Editing an antibody against a DNA ligase BRCT domain

The target is the BRCT domain of Haemophilus influenzae DNA ligase: ASENLFKDKTVVLTGTLTQMGRNEAKALLQQLGAKVSGSVSSKTDFVIAGDAAGSKLAKAQELNITVLTEEEFLAQITR

The starting design is an antibody Fv: VH: QVQLQQSGPRLVRPSQTLSLTCAISGDSVTNSDSEWNWIRQSPSRGLEWLGYTFYVSRWRNDYAVSVKSRITVNPDTSRNQFTLQLNSVTPEDTALYYCARSEDDGEFQYWGQGTLVTVSS VL: QSALTQPASVSGSPGQSITISCTGTSSDVGYVLDPSWYQQHPDKAPKVLLYYASNRPSGVSSRFSGSKSGNTASLTISGLQAEDQADYHCSSATSGTGTVFGGGTKLTVL

Modelled complex:
Amino acid sequence: ASENLFKDKTVVLTGTLTQMGRNEAKALLQQLGAKVSGSVSSKTDFVIAGDAAGSKLAKAQELNITVLTEEEFLAQITR
Amino acid sequence: QVQLQQSGPRLVRPSQTLSLTCAISGDSVTNSDSEWNWIRQSPSRGLEWLGYTFYVSRWRNDYAVSVKSRITVNPDTSRNQFTLQLNSVTPEDTALYYCARSEDDGEFQYWGQGTLVTVSS
Amino acid sequence: QSALTQPASVSGSPGQSITISCTGTSSDVGYVLDPSWYQQHPDKAPKVLLYYASNRPSGVSSRFSGSKSGNTASLTISGLQAEDQADYHCSSATSGTGTVFGGGTKLTVL
Repeated sequence: ASENLFKDKTVVLTGTLTQMGRNEAKALLQQLGAKVSGSVSSKTDFVIAGDAAGSKLAKAQELNITVLTEEEFLAQITR
Repeated sequence: QVQLQQSGPRLVRPSQTLSLTCAISGDSVTNSDSEWNWIRQSPSRGLEWLGYTFYVSRWRNDYAVSVKSRITVNPDTSRNQFTLQLNSVTPEDTALYYCARSEDDGEFQYWGQGTLVTVSS
Repeated sequence: QSALTQPASVSGSPGQSITISCTGTSSDVGYVLDPSWYQQHPDKAPKVLLYYASNRPSGVSSRFSGSKSGNTASLTISGLQAEDQADYHCSSATSGTGTVFGGGTKLTVL
């Protein structure tokens, strides 16, 4: 069975994506079994950060939450 | 309900510094979910994002390339407000200036009332 | 020229639907994937109508809807009303710093 990094994970999207919009990314993550949240907390498992990300990325860094670039995110879902 | 109230002079002479203040109610300037922006509007340039500040463990800033060498956005936690300083102004800086709050980059949910600033001799 | 292109003006009659386009024209905003739309009445600050192409904030009428295709975003106003007469601005974040706005569209309700 394929590995699914996002199943049962809390994910936050931030910044400007270039390959899909936020609603499209959210829908894809939900199909993979993730909970997509609008805010970063200690319960957040991943932040997917597009270009020019602001306060949400800063919060993820301060809380030592795993941050994926858009490229890294796409690499996880195209296998 | 967040409200933003602007103040500052409406006439500035060329080469001087434009300074504007945005007072916040219904939120805190240190709220880590909030980003504090300045945006201006002129007939020739339309709406133009200038820069922001926000607090996450420390104060952070970013500014538009077009003004980066001349702009500072500073918080004032004791008065729950933030300011714009734009140095070395020219008539090209004449515009209607707005402060705005966002929660995600590029999404301006709350705006101040606007301050028309004229730069002329 | 703005990196986002909007028609300078559009018009419609009460009850009609109208659509305002916003097209990316540079590498910085060539993908209009998460546009926002703002309504601005004379002498008033802009008010957000839509974000992430089609999401409406609480309190915004369902007569305002949005879509996107390729490098073009669209704002549709259905059931046009006199109070819809205003300027409409689209925006997109850039890969560099901050937000770029379109040149704006003046909507006249006849």

The site has two main patches. The heavy chain meets the target's helical stretch from G54 to E62, while the light chain lies along the target loop from T16 to G21 and the helical residues R22, N23 and E24. Numbering is sequential along each chain and follows no antibody scheme. Every verdict rests on evaluating predicted structures, so contacts and outcomes alike are computed, not measured.

Is predicted binding preserved, improved or reduced following heavy-chain F54Q? Greatly reduced. In CDR-H2, the phenylalanine rests against target G54, S55 and A58, small residues that probably leave room for a broad ring. With glutamine, the antibody cannot be placed reliably on the target, so the starting design is kept.

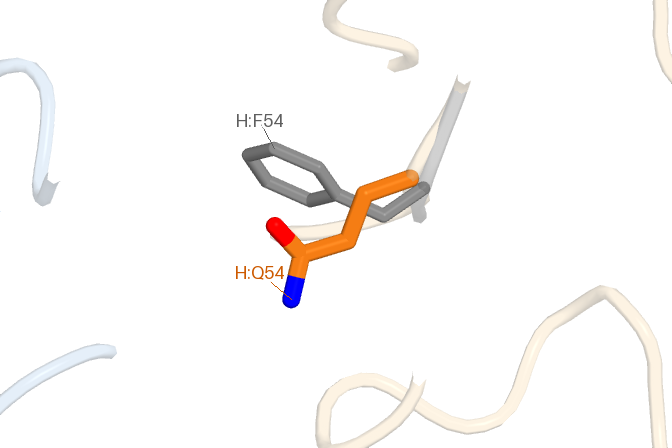
Heavy-chain F54Q, with the old binder laid onto the new pose, shows the old side chain in gray and the new in orange; target residues, blue in close-ups, are too distant to draw here. Here and below, any dashes link polar atoms that lie close in one sampled model; only those that persist from model to model count as bonds in the text.

Rank light-chain Y31R against the best design so far: which is predicted to bind more strongly? The mutant, so the edit is carried forward. The CDR-L1 tyrosine only grazes target T18, whereas arginine settles against it, perhaps because a flexible side chain reaches the loop more easily. Nearby, light-chain L33 loses contact with target Q19.

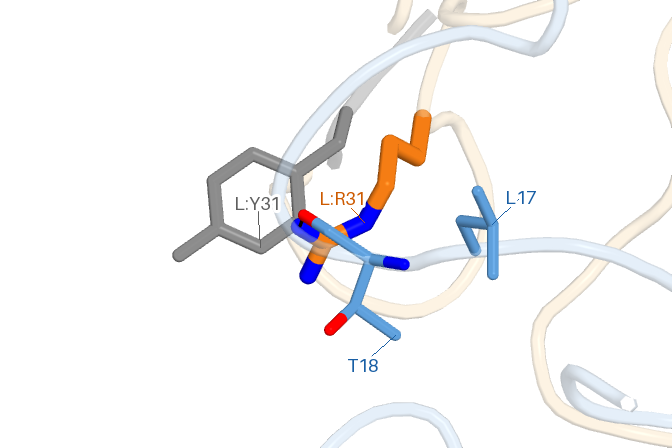
Light-chain Y31R is shown with target L17 and T18.

Is heavy-chain D33N expected to bind more strongly or weakly than the best design so far? Slightly more weakly, so aspartate stays. Its salt bridge from CDR-H1 to target K59 becomes a hydrogen bond. Asparagine is similar in size but neutral, which suggests that the charge helps, although several other contacts also shift.

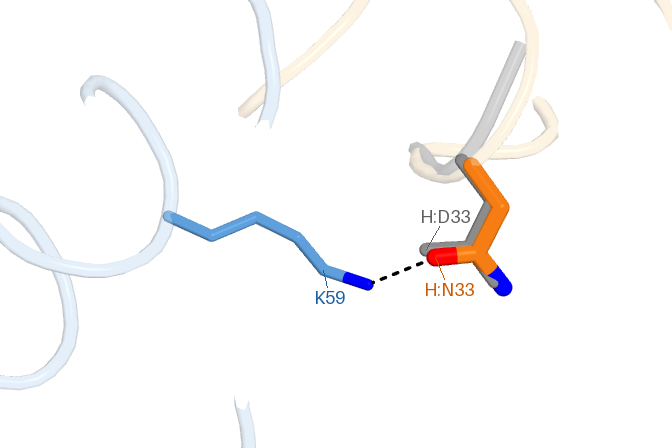
Heavy-chain D33N is shown with target K59.

How would you describe the impact of heavy-chain S57R on predicted binding? Negligible, most likely, and serine stays. This CDR-H2 residue already hydrogen-bonds to target E62. Arginine makes a salt bridge instead, but the one between light-chain K68 and target E24 disappears, possibly offsetting any gain.

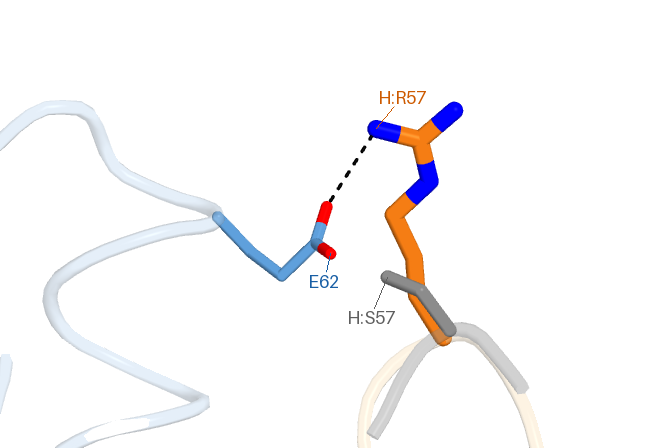
Heavy-chain S57R is shown with target E62.

Does light-chain L33Q preserve, improve or reduce modelled binding? It improves it slightly, and the edit is kept. Leucine in CDR-L1 lies against target T18 and M20. Glutamine touches target T16 and M20 and hydrogen-bonds to the backbone of L17 and T18, which a hydrocarbon side chain cannot do. Those bonds may contribute in this setting, even as light-chain K68 loses its salt bridge.

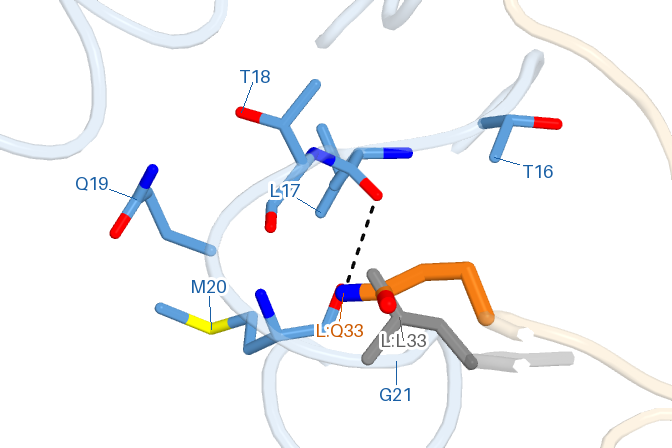
Light-chain L33Q is shown with the target loop from T16 to G21.

Which is predicted to bind more strongly, light-chain Y52T or the best design so far? Neither; they look equivalent, and tyrosine stays. Threonine gives up the CDR-L2 tyrosine's hydrogen bond and packing with target R22 but keeps the bond from its own backbone to target N23. Heavy-chain D104 gains packing against R22, which may compensate.

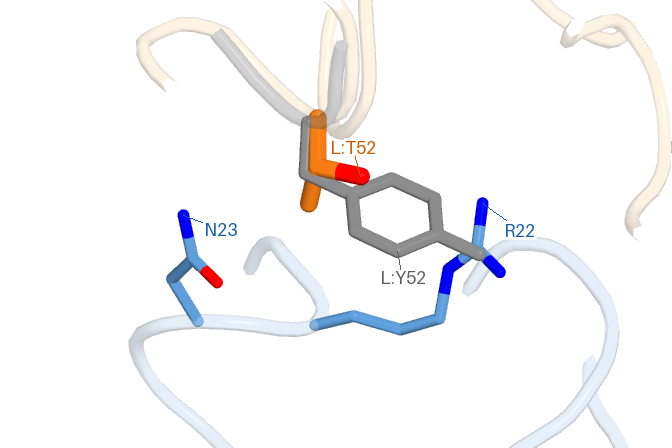
Light-chain Y52T is shown with target R22 and N23.

Is heavy-chain E35N a stronger or weaker predicted binder than the best design so far? Far weaker, and it is set aside. The CDR-H1 glutamate presses against target S55 and hydrogen-bonds to both its side chain and its backbone. Asparagine keeps only the side-chain bond. Glutamate's reach and charge probably suit this spot near the start of a helix, where backbone NH groups often lack partners.

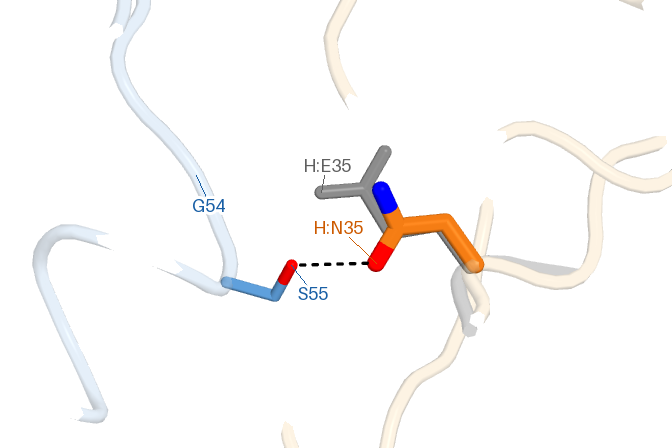
Heavy-chain E35N is shown with target G54 and S55.

What impact does light-chain Q33W have on computed binding? Negative, most likely, so glutamine stays. Tryptophan spreads over target T18, Q19 and M20 and still bonds to the T18 backbone, but loses the L17 bond and T16 contact. Heavy-chain S32 also stops packing against target K59. The bulky ring may fit poorly in CDR-L1 as it stands.

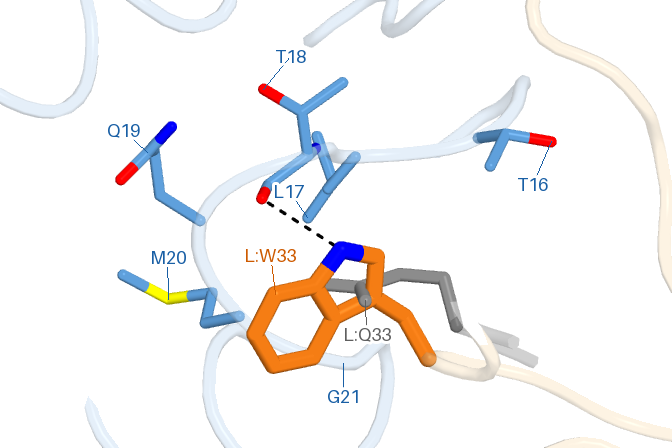
Light-chain Q33W is shown with target residues T16 to G21.

Is predicted binding preserved, improved or reduced following heavy-chain R60H? Preserved, and the edit is not adopted. The CDR-H2 arginine forms a salt bridge with target E62, while histidine merely brushes target A58. That bridge appears dispensable, perhaps because heavy-chain S57 also engages E62.

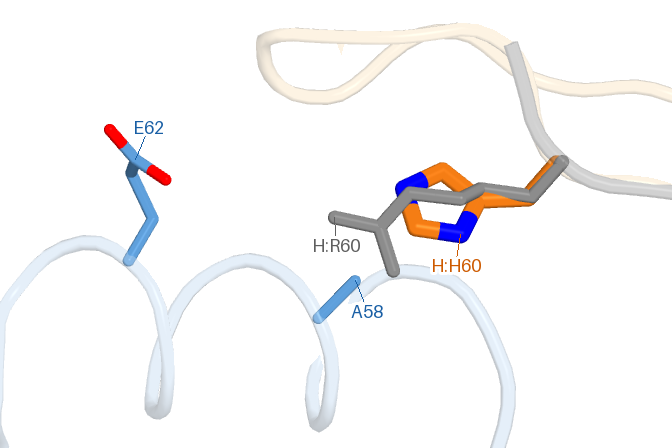
Heavy-chain R60H is shown with target A58 and E62.

Rank light-chain Q33F against the best design so far: which is expected to bind more strongly? The best design so far, which keeps its place. Phenylalanine loses glutamine's packing and backbone bonds and finds no lasting target contact. Light-chain D34 also loses its packing against target G21, and heavy-chain V56 and R60 let go of target E62, so the cost may extend beyond the edited position.

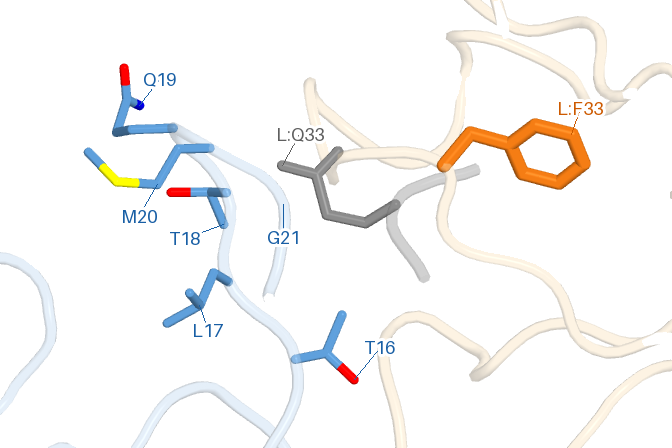
Light-chain Q33F is shown with target residues T16 to G21.

Is the mutant combining light-chain Q33N and P35A a stronger or weaker predicted binder than the best design so far? Stronger, and both edits are carried forward. The shorter asparagine keeps the bonds to the target L17 and T18 backbone and nestles against M20 and G21, while light-chain K68 regains its salt bridge with target E24. Position 35 makes no lasting target contact before or after, although removing proline could relax CDR-L1. Neither edit can be credited alone.

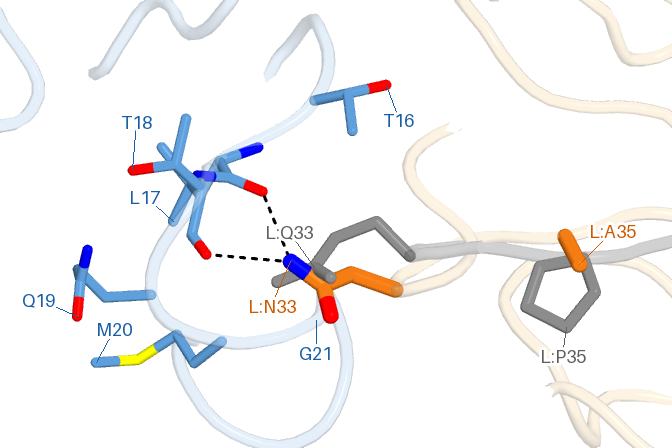
Light-chain Q33N and P35A are shown with target residues T16 to G21.

How would you describe the impact of light-chain N33H on modelled binding? Probably negligible, so asparagine stays. Histidine bonds to the target backbone at L17 and M20 instead of L17 and T18, and lies along T18 through G21. One polar arrangement seems to substitute for the other.

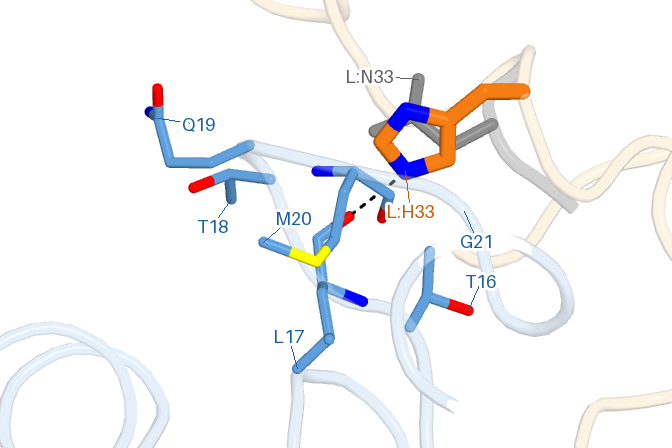
Light-chain N33H is shown with target residues T16 to G21.

Does light-chain N33F preserve, improve or reduce predicted binding? It preserves it, and asparagine again stays. Phenylalanine touches target M20 but loses the backbone bonds, so these are not essential here. New contacts from heavy-chain D104 and D105 to target G54 and K56 may offset this and the salt bridges lost at target D51 and E62. Phenylalanine falls behind alongside light-chain P35 yet holds level alongside A35, hinting that the surrounding loop matters.

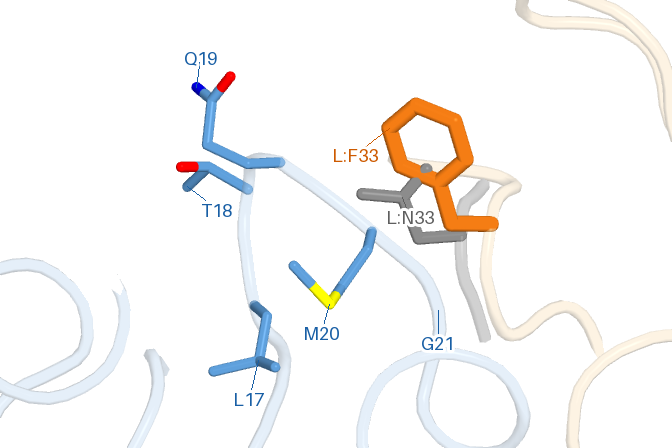
Light-chain N33F is shown with target residues L17 to G21.

Which is predicted to bind more strongly, heavy-chain D104W or the best design so far? The best design so far, so aspartate stays. From CDR-H3, it hydrogen-bonds to target T14 and forms salt bridges with R22 and K56. Tryptophan holds none of these, and neighboring heavy-chain D105 takes over only T14 and K56. A small acid probably suits this positively charged spot better than a large neutral ring.

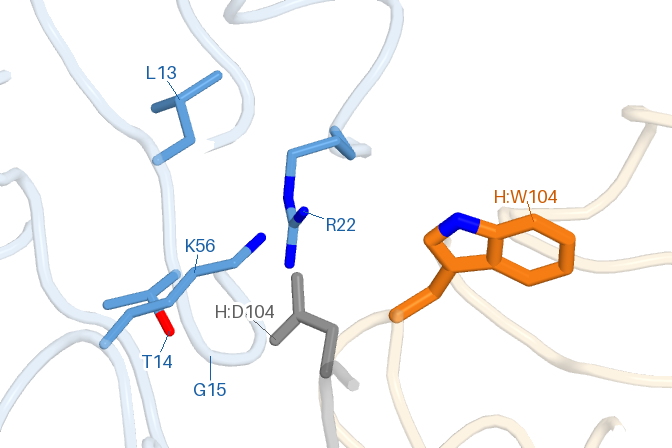
Heavy-chain D104W is shown with target L13, T14, G15, R22 and K56.

Is heavy-chain D105I a stronger or weaker predicted binder than the best design so far? Stronger, and the edit is kept. This CDR-H3 aspartate only skims target A52, whereas isoleucine sits against it, and heavy-chain D104 gains a bond to the target G15 backbone. A nonpolar side chain plausibly makes a better neighbor for alanine's methyl group.

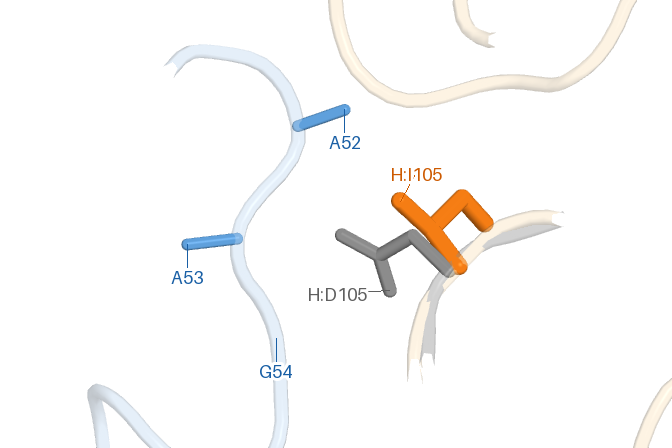
Heavy-chain D105I is shown with target A52, A53 and G54.

What impact does heavy-chain F54V have on computed binding? Negative, most likely, so phenylalanine stays. Valine keeps contact with target S55 but no longer reaches G54 or A58. Since glutamine also does poorly here, the position seems to need the ring's breadth as well as its nonpolar character.

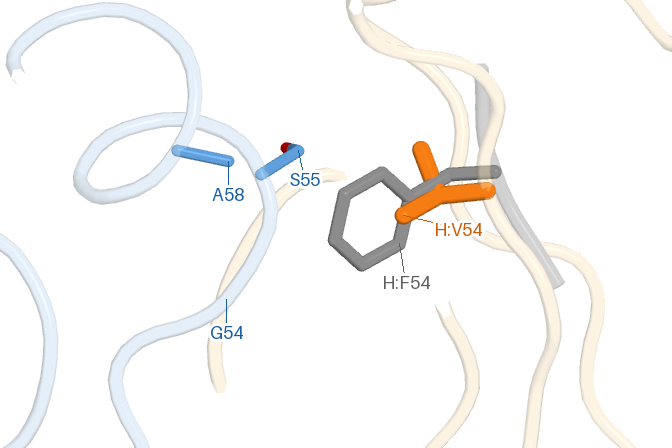
Heavy-chain F54V is shown with target G54, S55 and A58.

Is predicted binding preserved, improved or reduced following light-chain T97V? Preserved, and threonine stays. It has no lasting target contact from CDR-L3, and valine only grazes target A52. Meanwhile, CDR-L1 gains bonds to the target backbone but loses the contacts of its R31 with target T18 and D51, with no apparent net benefit.

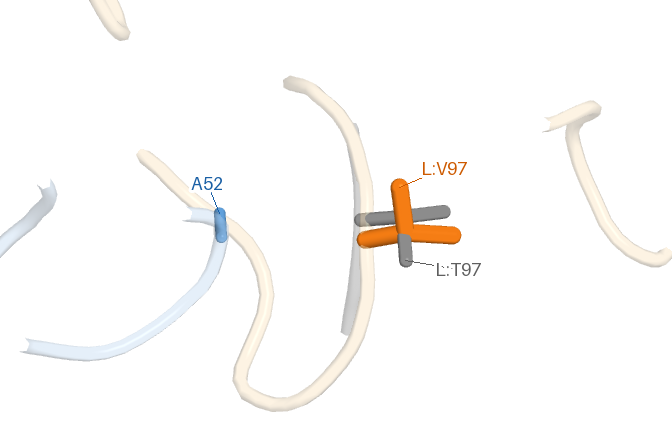
Light-chain T97V is shown with target A52.

The best design overall carries heavy-chain D105I and light-chain Y31R, L33N and P35A. Its interface is modelled with confidence, and it is predicted to bind far better than the starting design.

Its sequence is: VH: QVQLQQSGPRLVRPSQTLSLTCAISGDSVTNSDSEWNWIRQSPSRGLEWLGYTFYVSRWRNDYAVSVKSRITVNPDTSRNQFTLQLNSVTPEDTALYYCARSEDIGEFQYWGQGTLVTVSS VL: QSALTQPASVSGSPGQSITISCTGTSSDVGRVNDASWYQQHPDKAPKVLLYYASNRPSGVSSRFSGSKSGNTASLTISGLQAEDQADYHCSSATSGTGTVFGGGTKLTVL

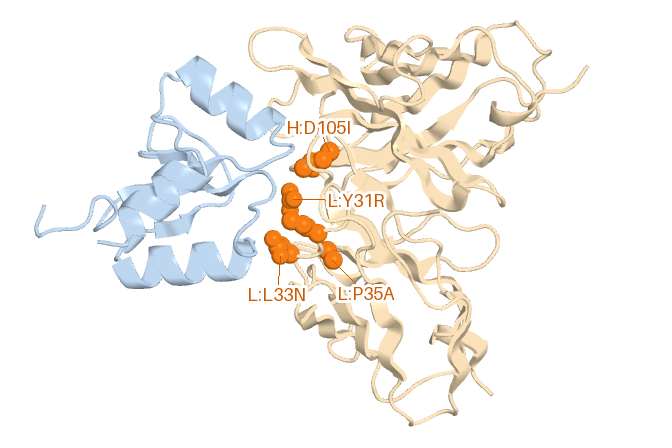
The final complex is shown with the target in pale blue, the binder in pale orange and the side chains that differ from the start as orange spheres.

Against this target, the predictions favor a broad aromatic ring at heavy-chain 54 over target G54, S55 and A58, glutamate at heavy-chain 35 to hold target S55, and aspartate at heavy-chain 104 to pair with target R22 and K56. They also favor a nonpolar side chain at heavy-chain 105 beside target A52 and, more mildly, an acid at heavy-chain 33 facing target K59.

On the light chain, they favor arginine at 31, reaching target T18 and D51, and asparagine at 33 along the target loop together with alanine at 35, a setting in which histidine and phenylalanine do about as well. Salt bridges to target E62 appear to add little. The changes they suggest avoiding are replacing heavy-chain F54 with a smaller or polar residue, trading heavy-chain E35 for a short amide or D104 for a bulky ring, and placing a large aromatic at light-chain 33 while P35 remains.